The target is a DUF2188 domain-containing protein from Variovorax, possibly one domain of a longer chain.
Target sequence: MTATVVQLDLPPDWSCWLELQQTADGAYAGKAELREGAAQRCVLVIAQQPSREAALERLKFRAEYFIQEWAMRQRRGAVPPR
The starting binder is an antibody Fv, with heavy-chain residues marked H:, light-chain residues marked L:, and each chain numbered sequentially from its first residue: VH: QVQLQESGPGLVKPSETLSLTCTVSGGSVFRIPIYWGWIRQPPGKGLEWIGSIFLDGETIYNPSLKSRVTISVDTSKNQFSLKMNSMTAADTAVYYCARLGFYADPSGSYFTFGVADYWGQGTLVTVSS VL: QSALTQPPSVSGAPGQRVAISCTGSSANNLEDNYVHWYQQLPRTAPKLLIYGSSSRPSGVPDRFSGSQSGTSASLVITGLQPEDEADYFCQSFDWLRSYVVFGTGTKVTVL

Computed backbone of the complex, before any changes:
Amino acid sequence: MTATVVQLDLPPDWSCWLELQQTADGAYAGKAELREGAAQRCVLVIAQQPSREAALERLKFRAEYFIQEWAMRQRRGAVPPR
Amino acid sequence: QVQLQESGPGLVKPSETLSLTCTVSGGSVFRIPIYWGWIRQPPGKGLEWIGSIFLDGETIYNPSLKSRVTISVDTSKNQFSLKMNSMTAADTAVYYCARLGFYADPSGSYFTFGVADYWGQGTLVTVSS
Amino acid sequence: QSALTQPPSVSGAPGQRVAISCTGSSANNLEDNYVHWYQQLPRTAPKLLIYGSSSRPSGVPDRFSGSQSGTSASLVITGLQPEDEADYFCQSFDWLRSYVVFGTGTKVTVL
């Protein structure tokens, strides 16, 4: 199962698809796919969070950080081919 | 390109604390949403992950070592560190620092998490009286 | 934590094909996790050989290939060469348990 889209207030073309599970010790672990449109850009992990809310908050931070880095790389490394 | 280098003592007495530092050059610990970690290898044996740290301070540890391991980051120096308490002869190993994050090939279109794509050269730590 | 299981050694003559298996345990079954492979030449640090189960970093020859099916992964070396004599380790990140696990290691001997 069971990644579902989560609402993280990301920039317009970005979405985050999270699989979040509660571990045996009651913590939360997650694996999330960040997409720009239909394209997968990143898989993020979230480990050992005390609550669902804490997991989502950390996920948002990591997603925003990645999106900012991705945008900067596209400007620096996006020399047109040819 | 990213380079990692371990530094610290090569000899530790039993029961004492090992302290190692990894210096990252050619990149910034704060600029990439990945883990930085420590892996060890006893002479002639396999690889054992010790633990990792993310830029927001989250740590994850090998459960068998967690009670005596602390990993920290100093972002002003582009460094992360390992402390391991209560060293014994069984802890004699080569200790590596590594980037445990995603790998983006030169085309820039792919990645995966949890891959050790850059390794330090390793430092032998001997636990002996 | 339980290591991923690999054969202790495999061997082949120059030009032959060898395969190294990497099998998860009940605790680390690999089904929802990528598998990576490392080559370790004598007295050196491991070097990434295969990532994401089947992708080669730039500079890795195409005679190295990886695959994954269910609870098992495989590294194949075709056209075996003397410089391929090394230790090979698989590795996965168990995201659910927040745990990096390495395989037991396989020594490749070129006859």
């Amino acid at each position: 199962m069971t990644a579902t889209v989560v609402q993280l207030d990301l920039p317009p073309d970005w979405s985050c698809w999270l699989e979040l599970q509660q571990t045996a010790d009651g913590a939360y672990a997650g694996k999330a796919e960040l997409r720009e449109g239909a394209a997968q850009r990143c898989v993020l992990v979230i480990a050992q969070q005390p609550s669902r809310e804490a997991a989502l908050e950390r996920l948002k931070f990591r997603a925003e950080y990645f999106i900012q880095e991705w945008a900067m790389r596209q400007r620096r490394g996006a020399v047109p081919p040819r | 390109q990213v380079q990692l280098q371990e530094s610290g003592p090569g000899l530790v007495k039993p029961s004492e604390t090992l302290s190692l530092t990894c210096t990252v050059s050619g990149g910034s610990v704060f600029r990439i949403p990945i883990y930085w970690g420590w892996i060890r290898q006893p002479p002639g044996k396999g690889l054992e992950w010790i633990g990792s740290i993310f830029l927001d301070g989250e740590t994850i540890y090998n459960p068998s070592l967690k009670s005596r391991v602390t990993i920290s980051v100093d972002t002003s120096k582009n460094q992360f560190s390992l402390k391991m308490n209560s060293m014994t002869a069984a802890d004699t190993a080569v200790y590596y620092c590594a980037r445990l994050g995603f790998y983006a090939d030169p085309s820039g279109s792919y990645f995966t998490f949890g891959v050790a794509d850059y390794w330090g050269q390793g430092t032998l730590v001997t636990v002996s009286s | 934590q339980s290591a991923l299981t690999q054969p202790p050694s495999v061997s082949g003559a120059p030009g032959q094909r060898v395969a190294i298996s990497c099998t998860g345990s009940s605790a680390n079954n690999l089904e929802d996790n990528y598998v990576h492979w490392y080559q370790q030449l004598p007295r050196t640090a491991p070097k990434l050989l295969i990532y994401g189960s089947s992708s080669r970093p730039s500079g890795v020859p195409d005679r190295f290939s990886g695959s994954q099916s269910g609870t098992s992964a495989s590294l194949v070396i075709t056209g075996l060469q003397p410089e391929d004599e090394a230790d090979y380790f698989c590795q996965s990140f168990d995201w659910l348990r927040s745990y990096v696990v390495f395989g037991t290691g396989t020594k490749v001997t070129v006859l």
Nothing here has been measured: the structures and the binding outcomes alike are computed predictions.

Round 1 takes the starting design as the running best and makes one mutation in CDR-H1, H:R31K. Binding to the target is what is examined for the H:R31K variant, and the predicted result is parity with the running best. H:Arg31 uses its backbone, not its side chain, to hydrogen-bond the target's Tyr65. H:Lys31 only grazes that tyrosine, while nearby H:Pro33 shifts its packing from the target's Phe66 to Tyr65. Since the swap keeps the positive charge and the original side chain made no listed contact, a small effect seems reasonable. The running best stays as it was.

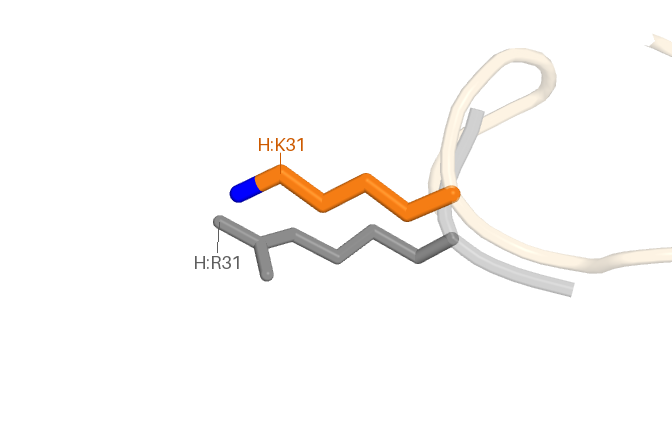
Close-up of H:R31K, with the old side chain gray and the new one orange; the target would be blue, but none of its residues is close enough to be drawn. Each close-up shows one of several predicted models, with close polar atoms joined by dashes; the discussion ignores those that don't recur across predictions.

Round 2 moves to CDR-L1 with L:D32E. Versus the running best, the L:D32E variant is probably an equally good binder. L:Asp32 sits with its negative charge near the target's Glu19, an unfavorable pairing, while its backbone hydrogen-bonds the target's Lys31. L:Glu32 keeps that backbone bond, and the close approach to Glu19 is no longer seen. The mutation preserves charge and adds only a little length, which probably explains why so little changes. It is not carried forward.

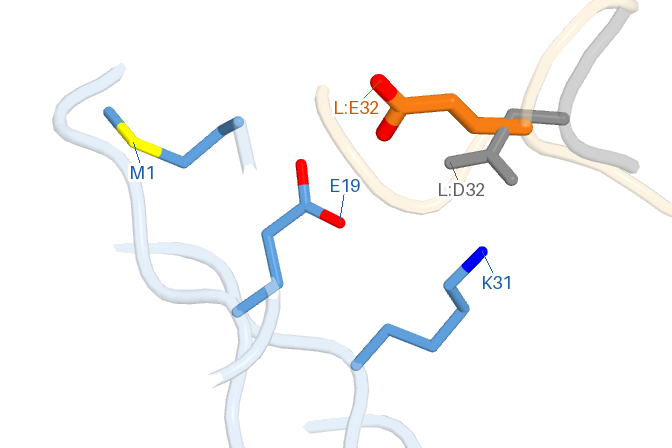
Close-up of L:D32E with the target's Met1, Glu19 and Lys31.

Round 3 combines H:F54K in CDR-H2, L:D32E again, and L:L96H in CDR-L3. As long as all three are included, the binder is predicted to underperform the running best by a wide margin. Before the change, H:Phe54 packs against the target's Arg62 and L:Leu96 against its Gln21. The model gives no trustworthy pose for the variant, so new contacts cannot be read. L:D32E was neutral alone, which points suspicion at the other two mutations without separating them. One plausible problem is that H:Lys54 brings positive charge toward the already positive Arg62. The running best is unchanged.

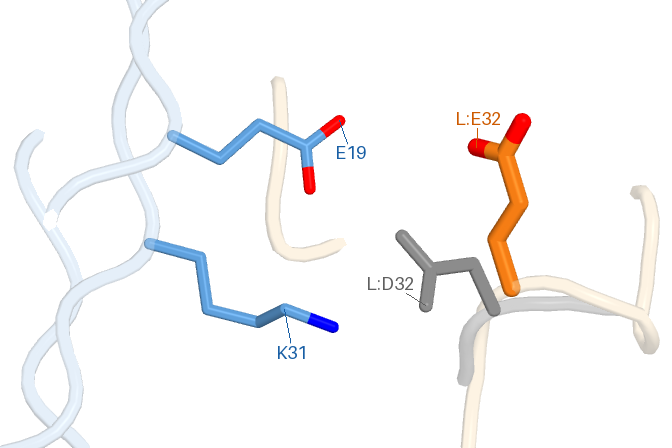
Close-up of L:D32E from the triple variant, laid onto the earlier design's pose, with the target's Glu19 and Lys31.

Round 4 makes a single CDR-H2 mutation, H:L55G. If the binder is given H:L55G, it will likely bind the target better. That is surprising from the contacts: H:Leu55 packs on the target's Phe61 and Tyr65, and H:Gly55, with no side chain, makes no steady contact at all. The one listed gain is elsewhere, where the side chain of H:Arg99 now hydrogen-bonds the backbone of the target's Arg82. The contacts do not clearly account for the improvement. H:L55G is carried forward into the new running best.

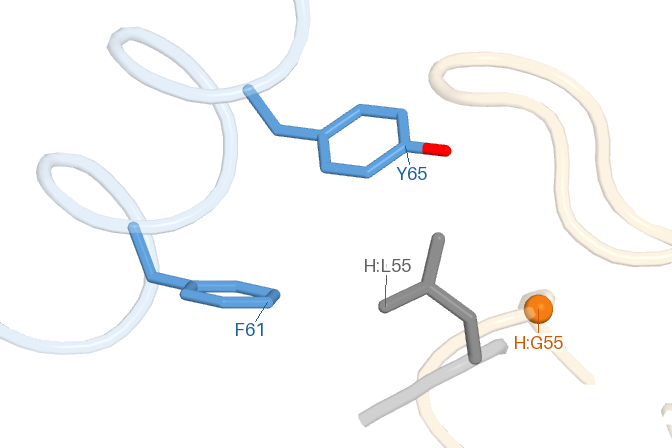
Close-up of H:L55G with the target's Phe61 and Tyr65.

Round 5 changes three CDR-H3 positions: H:R99F, H:Y110L and H:Y118Q. With these in place, predicted binding falls, and falls far. H:Phe99 packs on the target's Arg82 but gives up the hydrogen bond to its backbone. H:Leu110 packs on the target's Gln40, where H:Tyr110 had no steady contact, and H:Gln118 loses a faint touch on Arg82. These modest exchanges do not explain so large a drop, and the three mutations cannot be told apart. None is kept.

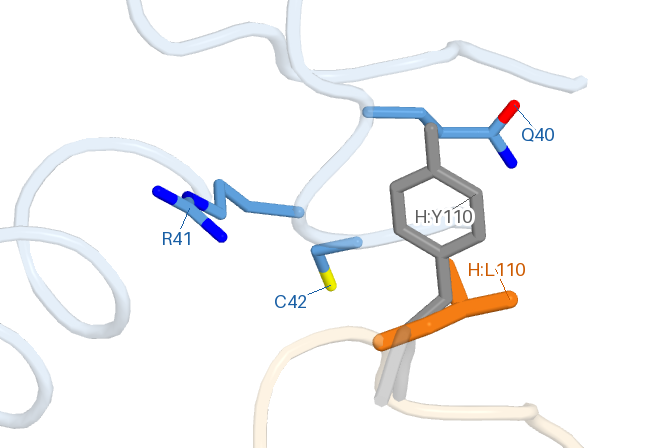
Close-up of H:Y110L, the old binder laid onto the new pose, with the target's Gln40, Arg41 and Cys42.

Round 6 pairs two heavy-chain mutations, H:I32V in CDR-H1 and H:Y110F in CDR-H3, with L:S98I in CDR-L3. Applied to the running best, the trio is predicted to disfavor binding. H:Val32 skims the target's Tyr65 just as H:Ile32 did. H:Phe110 gains packing on Gln40, L:Ile98 reaches Ala29 as well as the Ala47 that L:Ser98 already touched, and H:Tyr103 now packs on Pro81. Contacts increase while the prediction worsens, so the contact list offers no explanation. The running best stands.

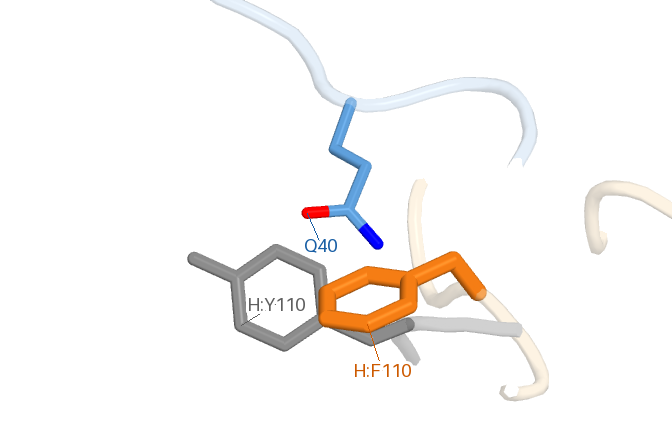
Close-up of H:Y110F with the target's Gln40.

Round 7 joins H:E58I in CDR-H2 with L:W95Y in CDR-L3. Binding to the target is what is examined for this double variant, and the predicted result is a large loss relative to the running best. H:Glu58 forms a salt bridge with the target's Arg62, packs on Ala47 and hydrogen-bonds that alanine's backbone. L:Trp95 lies across Glu19, Gln21, Ala29, Gly30 and Lys31. The variant's pose is too uncertain to interpret, but uncharged H:Ile58 cannot form a salt bridge, which may contribute. How much belongs to L:W95Y is unknown. Neither mutation is retained.

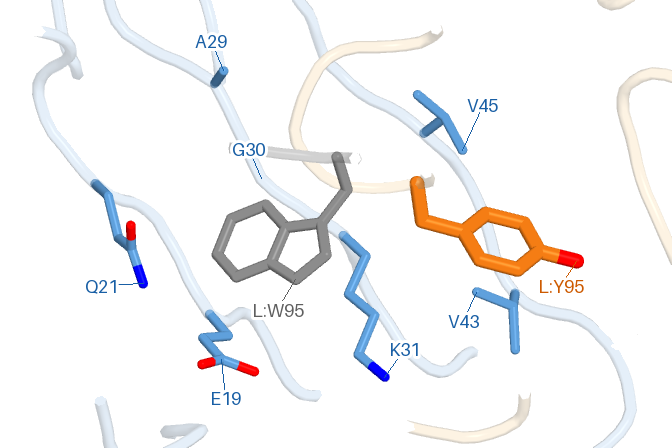
Close-up of L:W95Y with the target's Glu19, Gln21, Ala29, Gly30, Lys31, Val43 and Val45.

Round 8 places two acids in CDR-H1, H:F30D and H:R31D, and adds H:Y118F in CDR-H3. Versus the running best, this variant is probably the weaker binder. H:Asp31 gains a hydrogen bond to the target's Tyr65, while H:Asp30 and H:Phe118 lose the slight touches made by their predecessors. Elsewhere, H:Ile32 packs on Phe61 and H:Phe102 on Phe66, but the H:Arg99 bond to Arg82 disappears. With gains and losses mixed, the contacts do not identify a cause. The running best does not change.

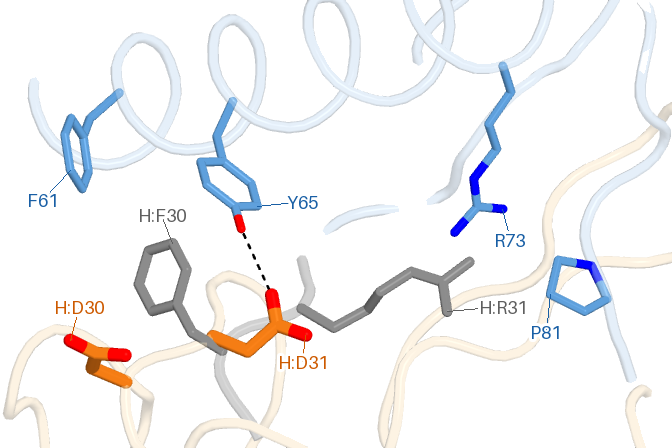
Close-up of H:R31D and H:F30D with the target's Phe61, Tyr65, Arg73 and Pro81.

Round 9 tests H:R31I and H:I32Q in CDR-H1 together with H:F111Y in CDR-H3. As long as these three are included, the binder is predicted to underperform the running best. H:Ile31 just brushes the target's Tyr65, and H:Gln32 packs on Arg62 and Tyr65. H:Tyr111 packs on Arg41, Cys42 and Val43, and its side chain hydrogen-bonds the backbone of Arg41. H:Pro33 also gains packing on Leu44, while H:Arg99 again loses its bond to Arg82. The fuller contacts do not explain the poorer result, and nothing is carried forward.

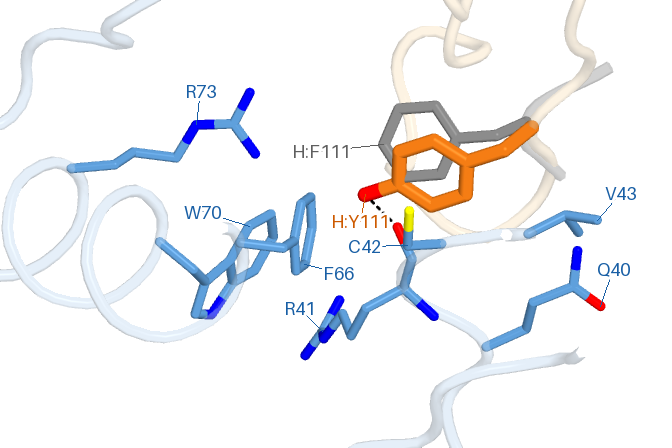
Close-up of H:F111Y with the target's Gln40, Arg41, Cys42, Val43, Phe66, Trp70 and Arg73.

Round 10 brings together H:P33F in CDR-H1, H:E58D in CDR-H2 and H:S109T in CDR-H3. If the binder is given all three, it will likely bind the target better. H:Pro33 had no steady contact, whereas H:Phe33 packs on Leu44, Arg62, Tyr65 and Phe66. H:Asp58 keeps the salt bridge to Arg62, adds one to Arg58, and trades the Ala47 contacts for a hydrogen bond to Gln49. H:Thr109 newly packs on Gln40 and Cys42 and hydrogen-bonds Gln40. The broader aromatic and charged contacts plausibly help, though no single mutation can be credited. The H:Arg99 bond to Arg82 is lost here too. All three mutations join the running best.

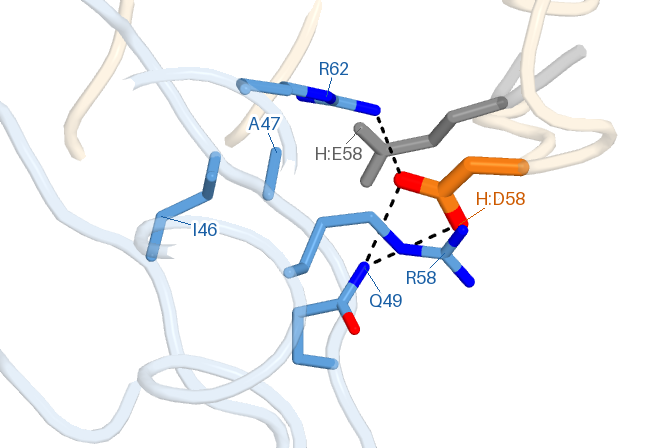
Close-up of H:E58D with the target's Ile46, Ala47, Gln49, Arg58 and Arg62.

Round 11 changes one CDR-H1 residue, H:Y35R. With H:Y35R in place, predicted binding falls sharply. Both the old tyrosine and the new arginine only graze the target's Val45, but the whole pose shifts. H:Asp58 loses its packing on Arg58, H:Tyr61 its backbone hydrogen bond to Gln48, and H:Thr109 its hydrogen bond to Gln40. A likely reason is that a positive charge is poorly matched to greasy Val45. The running best keeps H:Tyr35.

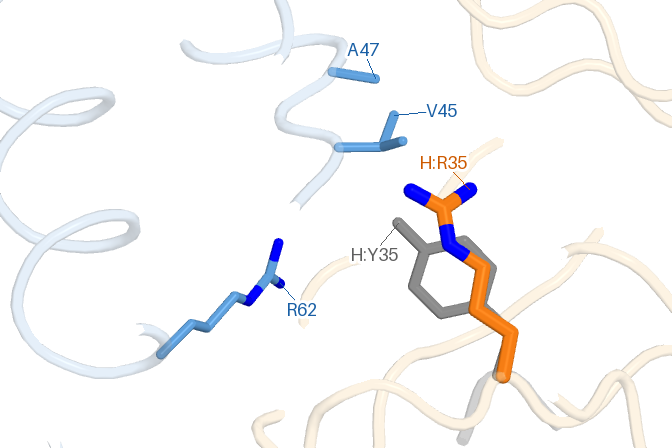
Close-up of H:Y35R with the target's Val45, Ala47 and Arg62.

Round 12 trims one CDR-H3 side chain with H:Y110A. Applied to the running best, H:Y110A is predicted to disfavor binding strongly. In the present pose, H:Tyr110 packs on the target's Phe66 and Trp70, and its backbone pairs with the backbones of Arg41 and Val43. H:Ala110 instead touches Gln40, Arg41 and Cys42, and the pose moves. H:Phe33 loses Leu44 and Arg62, and H:Asp58 loses its packing on Arg58. Alanine has no ring to set against the target's aromatics, which probably matters here. The mutation is dropped.

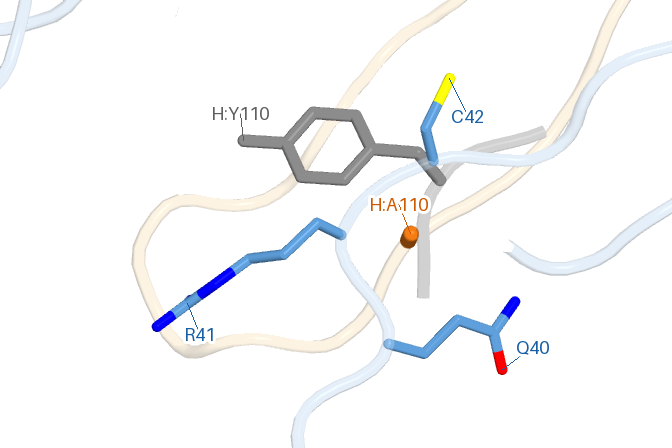
Close-up of H:Y110A, the old binder laid onto the new pose, with the target's Gln40, Arg41 and Cys42.

Round 13 combines H:T109Q and H:Y110L in CDR-H3 with L:W95K in CDR-L3. Binding to the target is what is examined for this triple variant, and the predicted result is a large loss relative to the running best. At stake are H:Thr109's contacts with Gln40 and Cys42, H:Tyr110's packing on Phe66 and Trp70, and L:Trp95's broad contact with Glu19, Ala29, Gly30, Lys31 and Val45. No reliable pose emerges for the replacements. H:Leu110, like alanine, lacks an aromatic ring, a plausible part of the problem, but the shares cannot be divided. The running best remains.

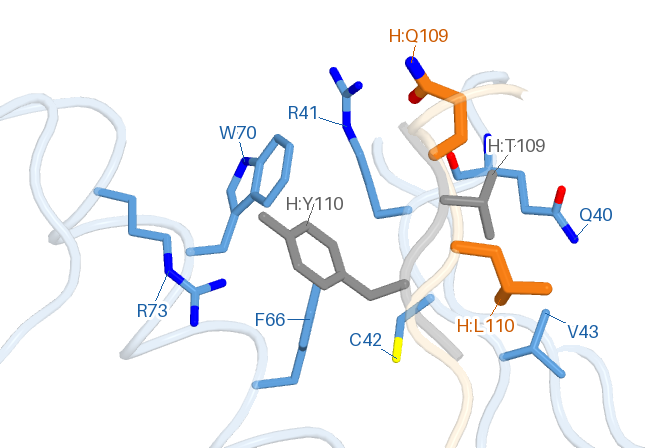
Close-up of H:Y110L and H:T109Q, the variant laid onto the earlier design's pose, with the target's Gln40, Arg41, Cys42, Val43, Phe66, Trp70 and Arg73.

Round 14 pairs H:Y35W in CDR-H1 with H:F111Y in CDR-H3. Versus the running best, the double variant is probably the stronger binder. H:Trp35 packs on the target's Val45, which H:Tyr35 merely grazed, and H:Tyr111 packs on Val43 as H:Phe111 did. H:Phe54 also reaches Val45, the H:Asp56 backbone hydrogen-bonds Arg58, and framework H:Lys66 forms a salt bridge with Asp25. Against this, L:Trp95 loses Val45 and the L:Asp32 backbone loses Lys31. Tryptophan's larger nonpolar surface may suit Val45, but the pair is untested separately. Both mutations enter the new running best.

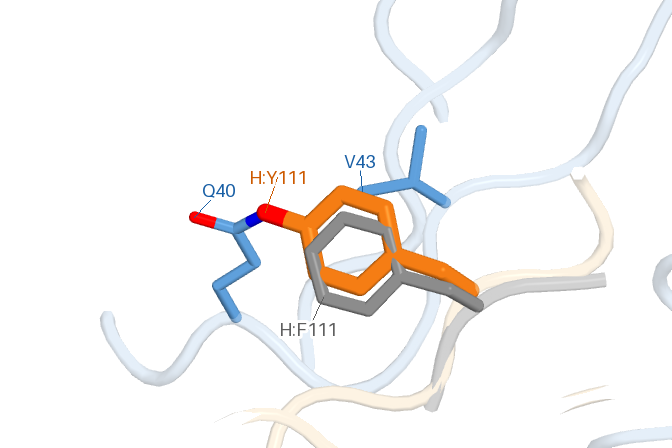
Close-up of H:F111Y with the target's Gln40 and Val43.

Round 15 returns to CDR-H1 with H:I32V alone. As long as H:I32V is included, the binder is predicted to track the running best closely. H:Ile32 now packs on the target's Phe61, Arg62 and Tyr65; H:Val32 keeps the two aromatic partners and gives up Arg62. Valine is only slightly smaller and equally nonpolar, so the near-tie is unsurprising. H:Ile32 stays in the running best.

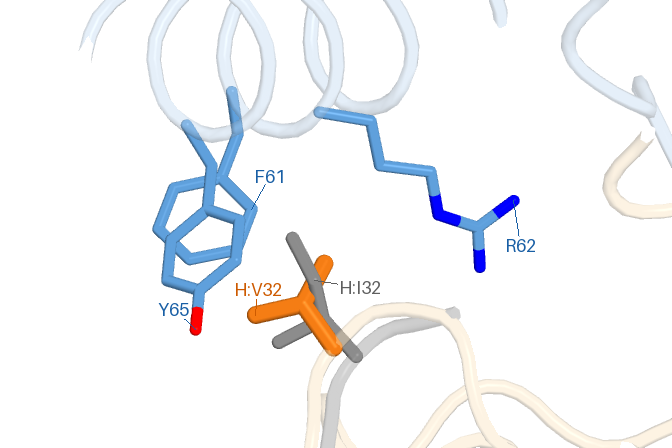
Close-up of H:I32V with the target's Phe61, Arg62 and Tyr65.

Round 16 tests L:S98I in CDR-L3 by itself. If the binder is given L:S98I, it will likely bind the target worse. The side chain of L:Ser98 hydrogen-bonds the backbone of the target's Ile46, and the residue packs on Ala47. L:Ile98 packs on Ala29 instead, and its hydrocarbon side chain cannot replace the hydrogen bond, a likely reason for the loss. Across the interface, H:Phe54 also loses Val45, and H:Asp56 loses its contacts with Arg58 other than the salt bridge. Serine is retained.

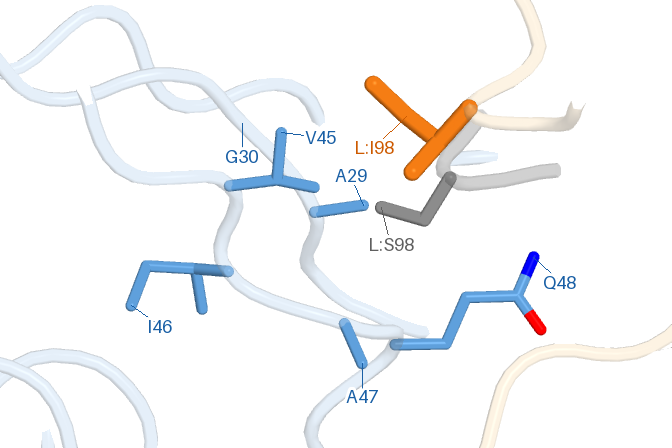
Close-up of L:S98I with the target's Ala29, Gly30, Val45, Ile46, Ala47 and Gln48.

Round 17 makes one CDR-H3 mutation, H:T109V. With H:T109V in place, predicted binding stays level. The side chain of H:Thr109 hydrogen-bonds the backbone of the target's Gln40, and the residue packs on Gln40 and Cys42. H:Val109 gives up the hydrogen bond but preserves the packing. The two side chains are similar in size, so packing may be most of what this position supplies. The running best keeps threonine.

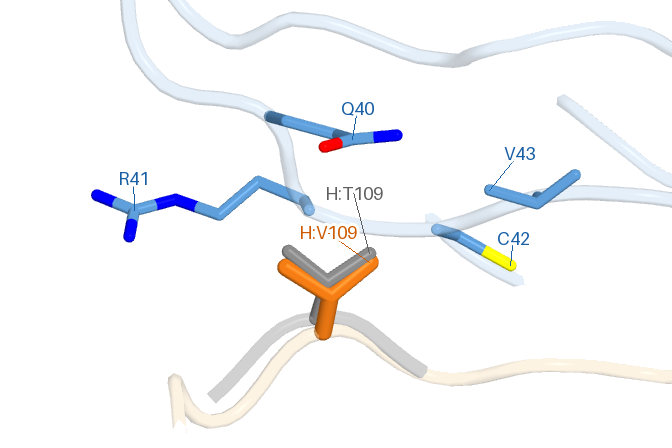
Close-up of H:T109V with the target's Gln40, Arg41, Cys42 and Val43.

Round 18 combines H:T112V in CDR-H3 with L:W95Y in CDR-L3. Applied to the running best, the pair is predicted to disfavor binding. H:Thr112 pairs backbone to backbone with the target's Val43, while its side chain hydrogen-bonds the backbones of Val43 and Val45. H:Val112 keeps only the backbone pairing and adds packing on Leu44. L:Tyr95 gains a hydrogen bond to Glu19 but loses Met1. Valine's inability to make the side-chain hydrogen bonds may contribute, though L:W95Y could share the blame. Neither mutation is adopted.

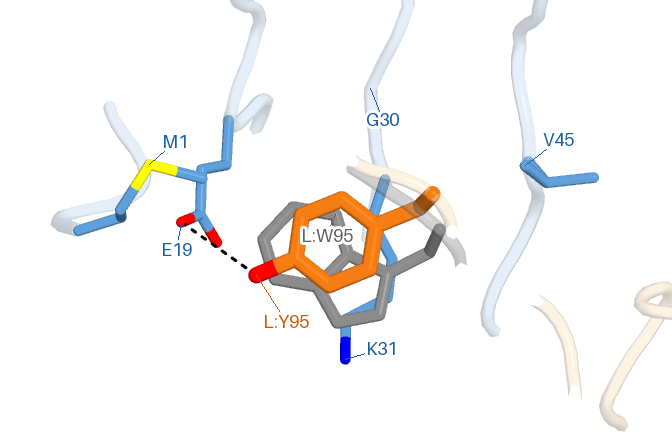
Close-up of L:W95Y with the target's Met1, Glu19, Gly30, Lys31 and Val45.

The overall best is therefore the design from round 14, predicted to bind far better than the start. It carries H:L55G, H:P33F, H:E58D, H:S109T, H:Y35W and H:F111Y: VH: QVQLQESGPGLVKPSETLSLTCTVSGGSVFRIFIWWGWIRQPPGKGLEWIGSIFGDGDTIYNPSLKSRVTISVDTSKNQFSLKMNSMTAADTAVYYCARLGFYADPSGTYYTFGVADYWGQGTLVTVSS VL: QSALTQPPSVSGAPGQRVAISCTGSSANNLEDNYVHWYQQLPRTAPKLLIYGSSSRPSGVPDRFSGSQSGTSASLVITGLQPEDEADYFCQSFDWLRSYVVFGTGTKVTVL

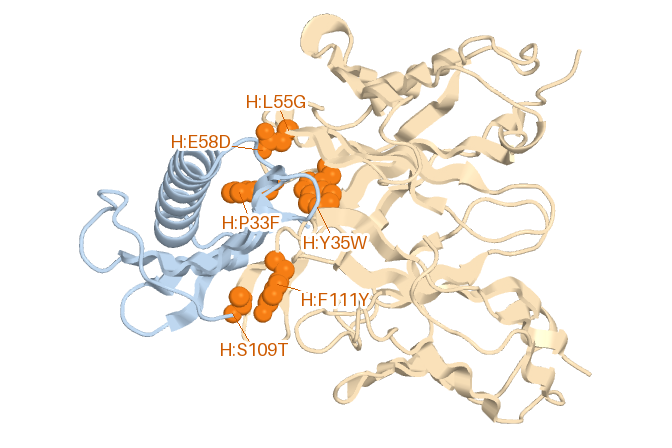
The whole final complex, with the target pale blue, the binder pale orange, and the side chains that differ from the start shown as orange spheres.

What the predictions favor is a binder that meets this target's mix of aromatic, nonpolar and positively charged surface with matching chemistry. H:Tyr110 is the clearest anchor: its ring lies against Phe66 and Trp70, and shrinking it to alanine alone is very costly. H:Phe33 and H:Trp35 suit the neighboring nonpolar patch, though each arrived with other mutations. Position 35 should not carry arginine. H:32 wants a modest nonpolar side chain, with isoleucine and valine nearly interchangeable.

Around Arg58 and Arg62, acids at H:56 and H:58 are well matched, and aspartate at H:58 belongs to an improved combination. Losing the acid at H:58, or putting lysine at H:54, appears only in combinations that fare much worse, so both are best avoided, with some doubt. At H:55, glycine is favored over leucine for reasons the contacts leave open.

Along the strand from Gln40 to Ile46, H:109 wants a compact side chain that packs, whether threonine or valine. H:Thr112 and L:Ser98 offer small polar side chains to the target's backbone. Isoleucine at L:98 is disfavored on its own, while the case against valine at H:112 is less certain. L:Trp95 covers a broad patch near Glu19 and Lys31, and its replacements appear only in losing combinations, so keeping it is the cautious choice. Finally, more contacts do not guarantee a better prediction: several variants gain them and still fall behind.